The target is a protein from Prolixibacteraceae annotated among the DNA or RNA helicases of superfamily II, possibly a single domain of it.

Target sequence: MKDDNGWEIVSTYSTKEAVDDGFLVKVDSKASEEAGIKFPVYLTRAAWDKYVEVPKGMEQLQNVSGRLWDVLYMFAFHARNVSSNFLQYDFISYLPDEGNWEPNEKLETPENRLNRLVTLKAVIQAQDFDDPSPAIFIMKPNED

Starting minibinder: SREAELREEIPKLFRRHYSVRIELREVKARGDSEEDRARIAALEEELSALMSEIMRLIQELWAQ

Backbone model:
């Protein structure tokens, strides 16, 4: 069941199950720690596949660790002094211009069609039903 | 250390938040009497207060 302030795991479907089934990707702790994040981070599969996995044809200019850094660093930067467990934030993602635009994406400038200003949503909540320690869940704004 | 204290306290608040959410769900399923609406409002206020405290402690931990 999802509330208005963010994504929440349905009571019969755990975070562990979502990772095992491939709906969530758990971020390696080294990457999150390098971004200054002190809690586990999960991305939805949809967010990971589009903004972290390297698009076909861009392998010489991009890598997973750099793209992941951009997602995590901008979260950490915008999360400072937020009083809600929910926030939206923008970052720039380098994406091929092949008609795959989504509602959460805009041109950053008209001169460079490969740089998209992307809005993501993050929810801070308990990691799992049996683990009340904090975790961070990052997703596209219109995911459930 | 202060970080260790925060890492111990935050889960306690999340656990309490979860318990309040369960009660809220049960009251909402029960009916729509005036008493039920008053209890719902009280539980929602408690959830908001708990989340505010959780976020305050999380921000303090991040500053460590």
């Amino acid at each position: 069941m999802k509330d208005d302030n963010g994504w929440e795991i349905v009571s019969t479907y755990s975070t562990k199950e979502a990772v095992d089934d491939g709906f969530l990707v758990k971020v390696d702790s080294k990457a999150s720690e390098e971004a200054g994040i002190k809690f586990p981070v999960y991305l939805t599969r949809a967010a990971w596949d589009k903004y972290v996995e390297v698009p076909k044809g861009m392998e010489q200019l991009q890598n997973v660790s750099g793209r992941l850094w951009d997602v995590l660093y901008m979260f950490a930067f915008h999360a400072r002094n937020v009083s809600s467990n929910f926030l939206q934030y923008d970052f720039i993602s380098y994406l091929p211009d092949e008609g795959n635009w989504e509602p959460n994406e805009k041109l950053e400038t008209p001169e460079n069609r490969l740089n998209r200003l992307v809005t993501l949503k993050a929810v801070i909540q308990a990691q799992d039903f049996d683990d009340p320690s904090p975790a961070i869940f990052i997703m596209k704004p219109n995911e459930d | 250390s202060r970080e260790a204290e925060l890492r111990e306290e935050i889960p306690k608040l999340f656990r309490r938040h979860y318990s309040v959410r369960i009660e809220l769900r049960e009251v909402k399923a029960r009916g729509d009497s005036e008493e039920d609406r008053a209890r719902i409002a009280a539980l929602e206020e408690e959830l908001s207060a708990l989340m505010s405290e959780i976020m305050r402690l999380i921000q303090e931990l991040w500053a460590q």

All structures and binding effects described here are computed predictions, not measurements.

Round 1 makes p.Ile58Thr in the binder, and predicted affinity decreases sharply. Ile58, on helix 2, packs against the target's Phe39 and Pro134, whereas the variant cannot be placed reliably. A smaller, more polar side chain may cover this nonpolar patch too poorly in the starting design.

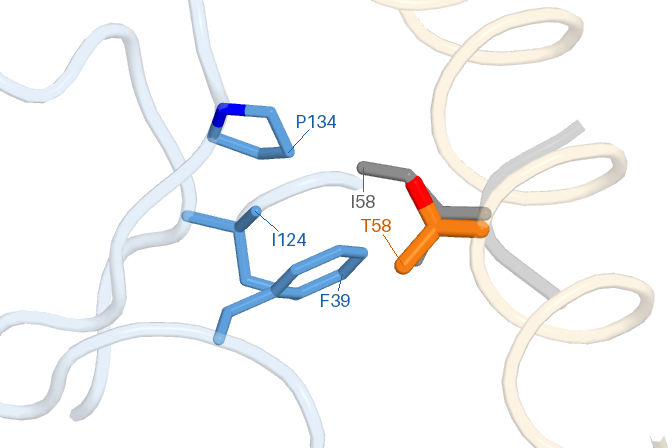
The p.Ile58Thr edit by target Phe39, Ile124 and Pro134, with the old side chain gray, the new one orange and target residues blue. Throughout, dashed lines are the polar contacts of just the one model drawn; only those that persist from model to model count as bonds in the text.

In round 2, p.Glu3Arg is expected to hurt badly. Glu3, on helix 1, only grazes the target's Lys38, and with arginine no dependable binding mode emerges. Putting a positive charge in place of a negative one near that lysine is a plausible cause.

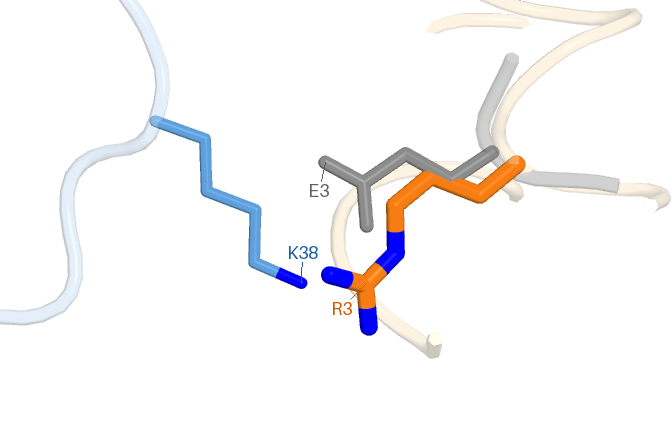
The p.Glu3Arg edit with target Lys38.

Round 3 combines p.Phe14His, p.Met55Ser and p.Ile58Met, and ranks far lower. Phe14, on helix 1, lies against target Gln125, Ala126, Pro132 and Pro134, while Met55, on helix 2, covers target Ser83, Ser84, Asn85 and Ile124. The variant's placement is uncertain. Lost nonpolar packing probably matters, but no single edit can be blamed.

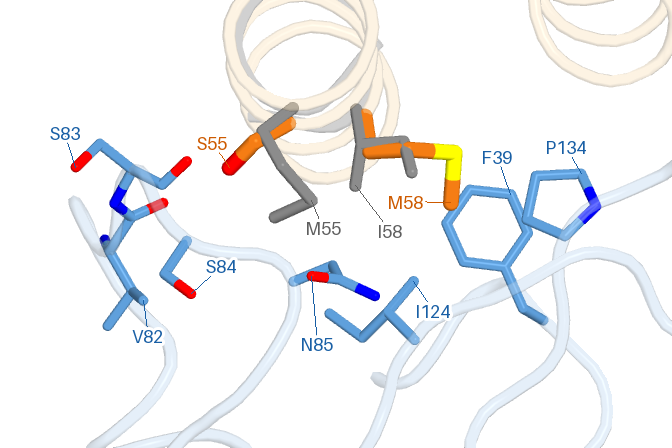
The p.Met55Ser and p.Ile58Met edits overlaid on the earlier pose, with target Phe39, Val82 to Asn85, Ile124 and Pro134.

Round 4 tries p.Gln64Trp, which is predicted to diminish binding. The glutamine at the binder's C-terminal tip brushes target Lys38, and the tryptophan brushes target Arg80 instead. The large ring finds no real packing, though such faint contacts hardly explain the loss.

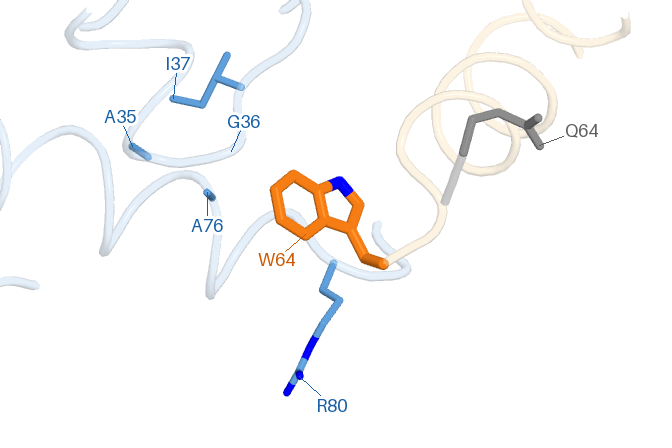
The p.Gln64Trp edit near target Ala35, Gly36, Ile37, Ala76 and Arg80, with the old binder overlaid on the new pose.

With p.Arg21Asn, p.Met55Ser and p.Gln59Phe in round 5, predicted affinity decreases steeply. Arg21 has no stable contact, but Gln59, on helix 2, hydrogen-bonds to the backbone of target Ala79, Asn81 and Val82. A phenylalanine side chain cannot make such bonds, and serine is much shorter than Met55. Either could explain why no convincing complex is found.

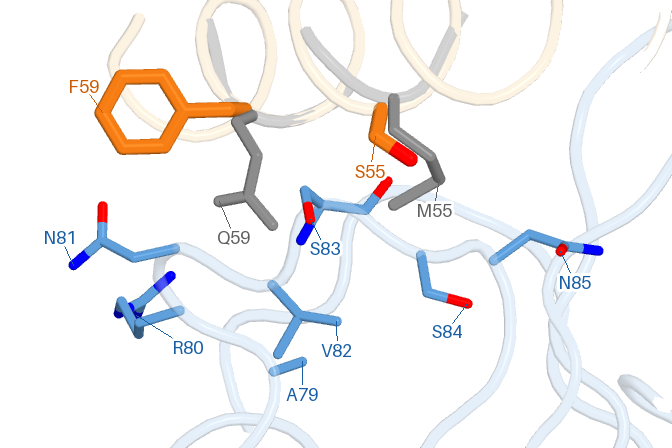
The p.Gln59Phe and p.Met55Ser edits overlaid on the earlier pose, with target Ala79 through Asn85.

Round 6 makes p.Glu3Leu and ranks much lower. Leucine gives up the glutamate's light touch on target Lys38. Binder Leu61 gains packing on that lysine, but Arg7 loses its hydrogen bond to the lysine's backbone, Ile58 leaves target Pro134, and Gln59 loses its bond to target Asn81. Taken with round 2, this suggests that the negative charge at position 3 helps seat the binder.

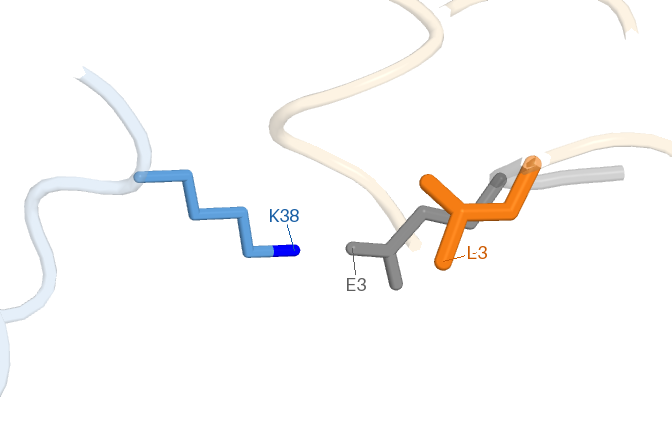
The p.Glu3Leu edit with target Lys38.

Round 7 groups p.Glu3Leu, p.Pro11Ala and p.Arg15Ala, a set expected to hurt greatly. On helix 1, Pro11 rests on target Pro132 and Ser133, and Arg15 on Pro132. The variant has no trustworthy placement. Since p.Glu3Leu is damaging alone, little can be concluded about the alanines.

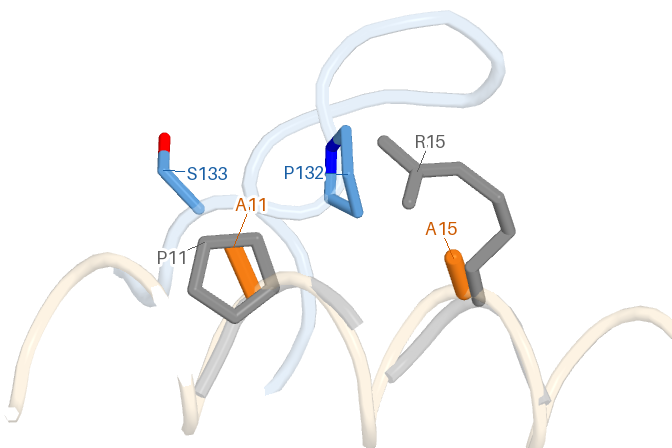
The p.Pro11Ala and p.Arg15Ala edits with target Pro132 and Ser133.

In round 8, p.Arg7Ala, p.Met51Ser and p.Met55Glu are predicted to diminish binding severely. The edits remove the arginine that bonds to the target's Lys38 backbone and both helix 2 methionines that lie on target Asn85. No reliable complex results. A charge at position 55 may sit poorly against target Ile124, but that edit is not tested alone.

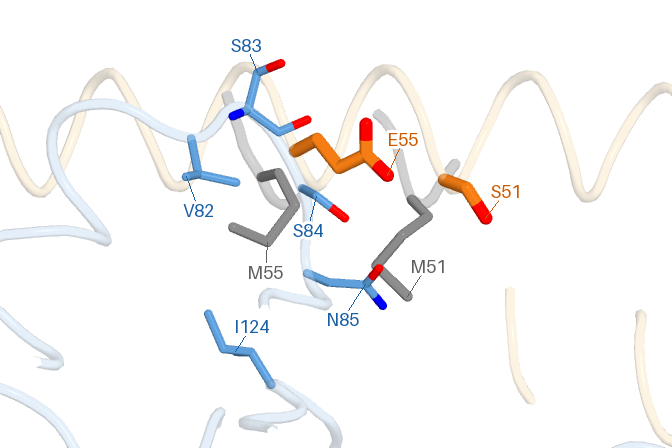
The p.Met55Glu and p.Met51Ser edits with target Val82 to Asn85 and Ile124.

Round 9 brings p.Pro11Asn, p.Arg21Lys and p.Trp62Tyr, and ranks far lower. Trp62, near the end of helix 2, packs against target Phe39 and Phe75. The variant cannot be positioned with confidence. The smaller tyrosine may fill that aromatic site less well, although losing Pro11 could matter as much.

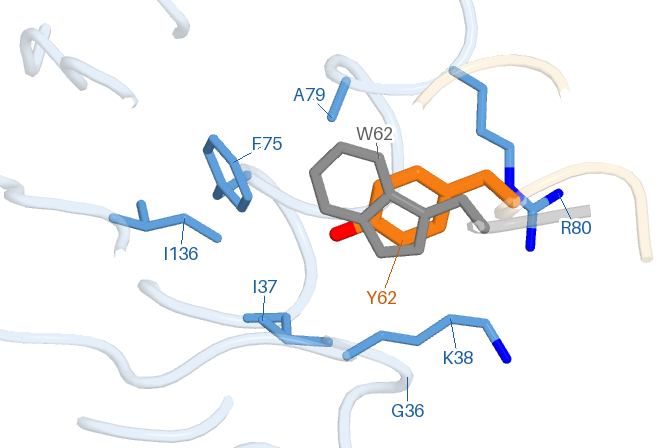
The p.Trp62Tyr edit with target Gly36, Ile37, Lys38, Phe75, Ala79, Arg80 and Ile136.

Round 10 makes p.Tyr18Leu, and predicted affinity increases. Tyr18, on helix 1, has no lasting contact, whereas leucine just reaches target Phe129. A compact aliphatic side chain may fit better beside that ring, though the new contact is faint. This design becomes the running best.

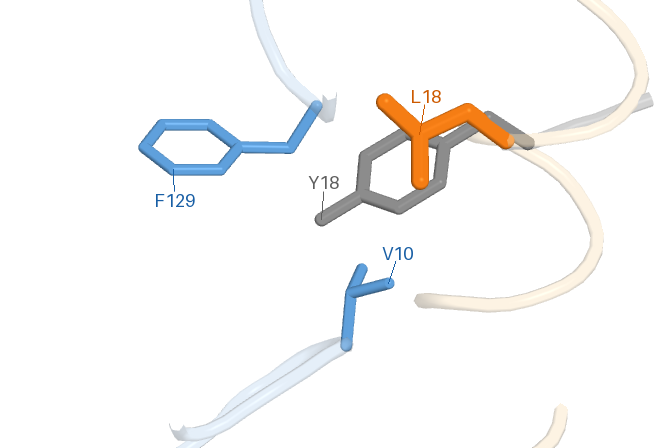
The p.Tyr18Leu edit with target Val10 and Phe129.

In round 11, p.Glu45Arg leaves predicted affinity essentially unchanged. Neither side chain at this helix 2 position engages the target, which probably explains why the charge reversal is tolerated. The edit is not kept.

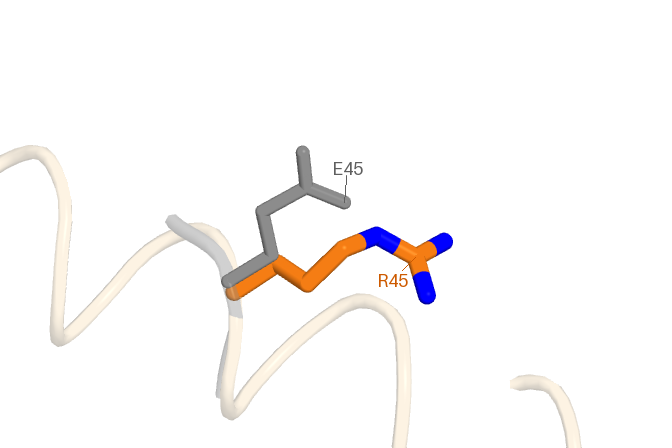
The p.Glu45Arg edit, with no target residue close enough to be drawn.

Round 12 combines p.Arg7Tyr, p.Glu8Asp and p.Glu44Arg, which together are expected to hurt considerably. Tyr7 keeps the hydrogen bond to the target's Lys38 backbone and adds packing on Phe39, while binder Leu61 gains packing on Lys38. Positions 8 and 44 stay clear of the target before and after. The contacts do not account for the drop.

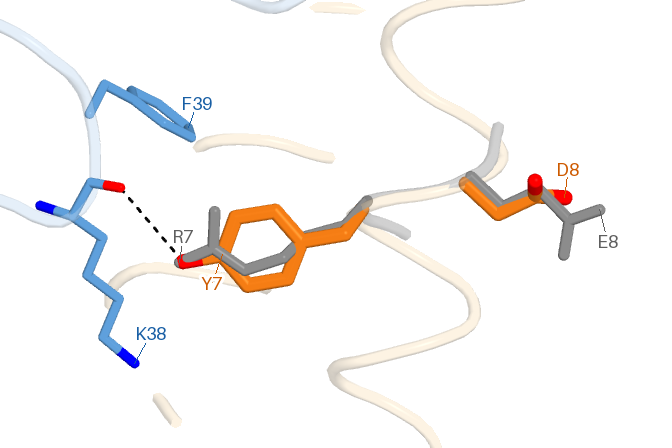
The p.Arg7Tyr and p.Glu8Asp edits with target Lys38 and Phe39.

Round 13 applies p.Arg25Met, p.Met55Phe and p.Ile58Val, and ranks much lower. The binder adopts a different pose. Arg25, on helix 1, skims target Ile9 and Val10, whereas Met25 packs on target Leu61 and Gln62. Phe55 and Val58 abandon their predecessors' sites and merely graze target Tyr73 and Phe77, respectively. The reshaped helix 2 face may no longer match its original site.

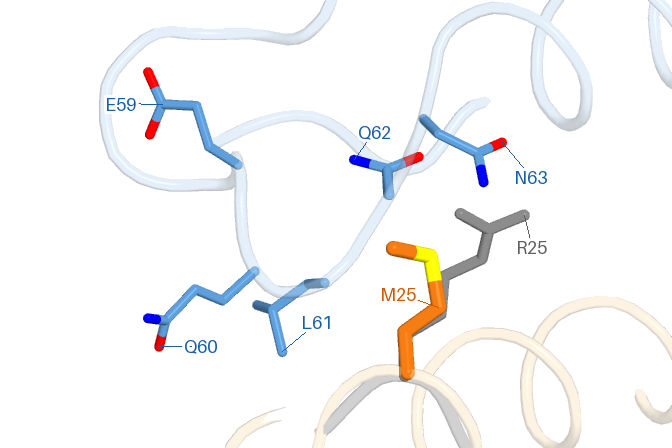
The p.Arg25Met edit with target Glu59 through Asn63, with the old binder overlaid on the new pose.

For round 14, with p.Pro11Ser, p.Lys28Glu and p.Gln59Glu, predicted affinity decreases markedly. Ser11 holds on to target Pro132 but loses Ser133, and position 28 has no steady contact either way. Glu59 forfeits the glutamine's backbone bonds to target Ala79, Asn81 and Val82 and only brushes Arg80. Unlike an amide, a carboxylate cannot donate hydrogen bonds to carbonyls, making this edit a likely contributor.

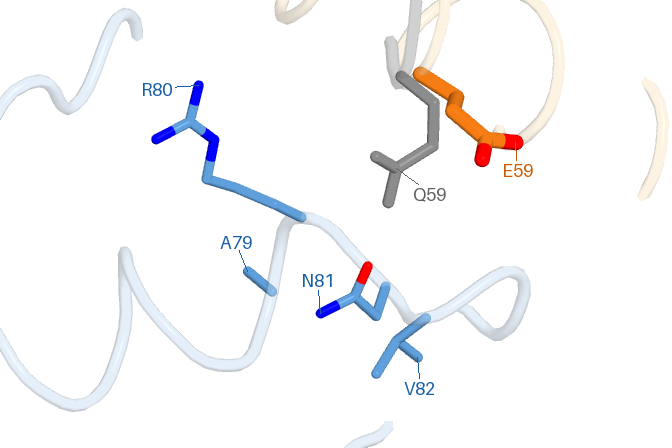
The p.Gln59Glu edit with target Ala79, Arg80, Asn81 and Val82.

Round 15 joins p.Arg7Tyr, p.Ile22Arg and p.Arg56Ala, and is predicted to boost binding. Here Tyr7 loses the backbone bond and lightly touches target Lys38 and Phe39. Arg22 gives up the isoleucine's packing on target Val10, and position 56 remains free of the target. Elsewhere, binder Leu18 gains packing on target Ala126 and Pro132, and Leu61 on Lys38. Closer seating of these leucines may explain the gain, but no edit can be credited alone, and p.Arg7Tyr also appears in round 12. All three enter the running best.

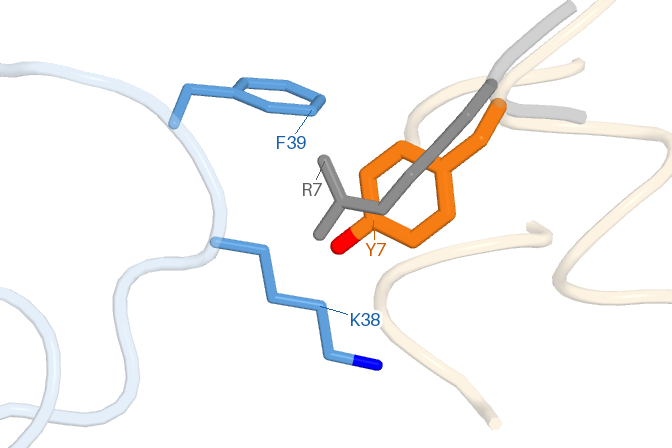
The p.Arg7Tyr edit with target Lys38 and Phe39.

In round 16, p.Ile10Ala is expected to hurt badly. Ile10, on helix 1, packs against target Pro134, and the alanine variant has no dependable binding mode. A methyl group is probably too short to cover the proline ring.

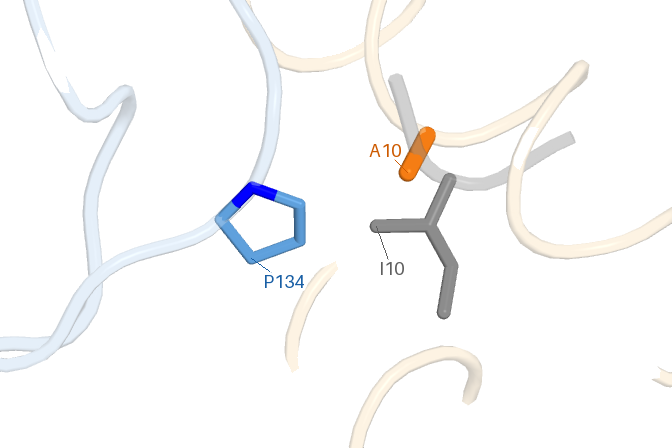
The p.Ile10Ala edit with target Pro134.

Round 17 tests p.Leu47Ala, p.Ser48Asp and p.Ile58Thr, and ranks far lower. Leu47 and Ser48, on helix 2, make no stable target contact, and Ile58 by now packs only on target Phe39. The variant's placement is uncertain. The first two edits might disturb the binder's own helices, but their effect cannot be separated from the threonine's.

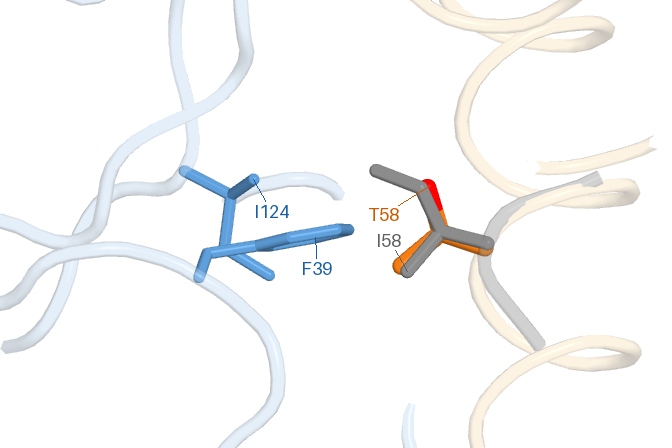
The p.Ile58Thr edit with target Phe39 and Ile124.

Round 18 introduces p.Phe14Trp, p.Lys28Thr and p.Gln59Ile, which are predicted to diminish binding greatly. No credible complex is obtained. Tryptophan may be too bulky for the site Phe14 fills by target Ala126 and Pro134, and isoleucine cannot replace the bonds from Gln59 to the target's Ala79 and Val82 backbone. Lys28 has no steady contact to lose.

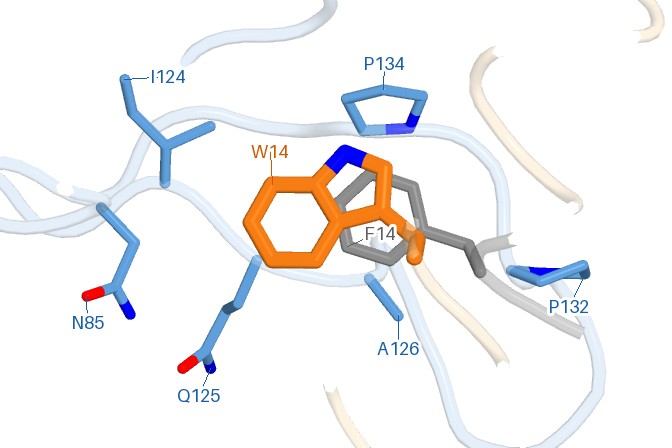
The p.Phe14Trp edit with target Asn85, Ile124, Gln125, Ala126, Pro132 and Pro134.

Round 19 combines p.Val20Ala, p.Glu45Arg and p.Ile58Thr, and predicted affinity increases. Positions 20 and 45 stay off the target, while Thr58 preserves the packing on target Phe39. Binder Gln59 shifts its packing from target Arg80 to Asn81 and regains the backbone bond there, which may underlie the gain. Given rounds 1 and 17, threonine's effect seems to depend on the surrounding sequence, and it cannot take the credit alone. All three edits are kept.

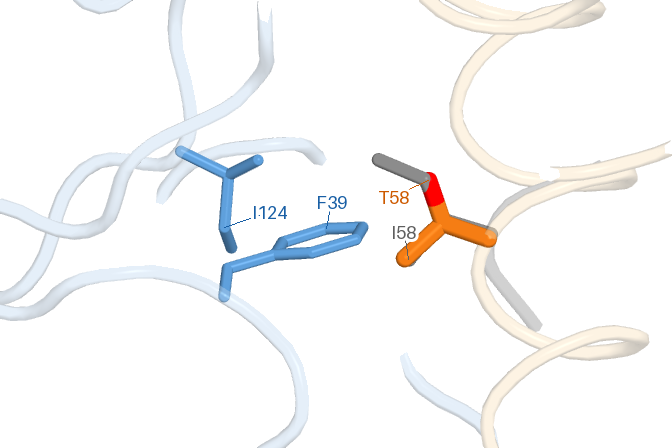
The p.Ile58Thr edit with target Phe39 and Ile124.

The round 19 design is the overall best, ranking far higher than the start, with a confidently predicted interface. It carries p.Arg7Tyr, p.Tyr18Leu, p.Val20Ala, p.Ile22Arg, p.Glu45Arg, p.Arg56Ala and p.Ile58Thr.

Final sequence: SREAELYEEIPKLFRRHLSARRELREVKARGDSEEDRARIAALERELSALMSEIMALTQELWAQ

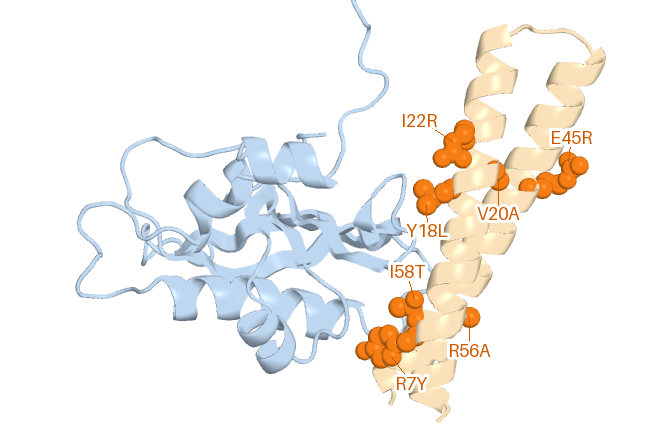
The whole final complex, with the target pale blue, the binder pale orange and side chains that differ from the start as orange spheres.

On helix 1, the predictions favor an acidic residue at position 3, which ends up in a salt bridge with target Lys38, and nonpolar cover for the target's Gln125 to Pro134 stretch. Ile10 and Phe14 meet target Pro134, Pro11 and Arg15 rest on Pro132, and Leu18 packs on Ala126, Phe129 and Pro132. Single edits support Glu3, Ile10 and Leu18.

On helix 2, they favor flexible methionines at 51 and 55 over the target's Ser83 to Asn85 loop, and a glutamine amide at 59 for the backbone of target Ala79, Asn81 and Val82. Leu61 packs on target Lys38 and Phe39 and bonds to Lys38 through its own backbone. The large ring of Trp62 spans target Lys38, Phe39, Phe75, Ala79, Ile124 and Ile136. These preferences rest on contacts and combined edits, so they are less certain. Position 58 faces target Phe39 with isoleucine or, in a suitable background, threonine.

The predictions argue against removing the charge at position 3, shortening Ile10 or adding tryptophan at 64. Every combination that replaces Pro11, Phe14, Met55, Gln59 or Trp62 also ranks far lower.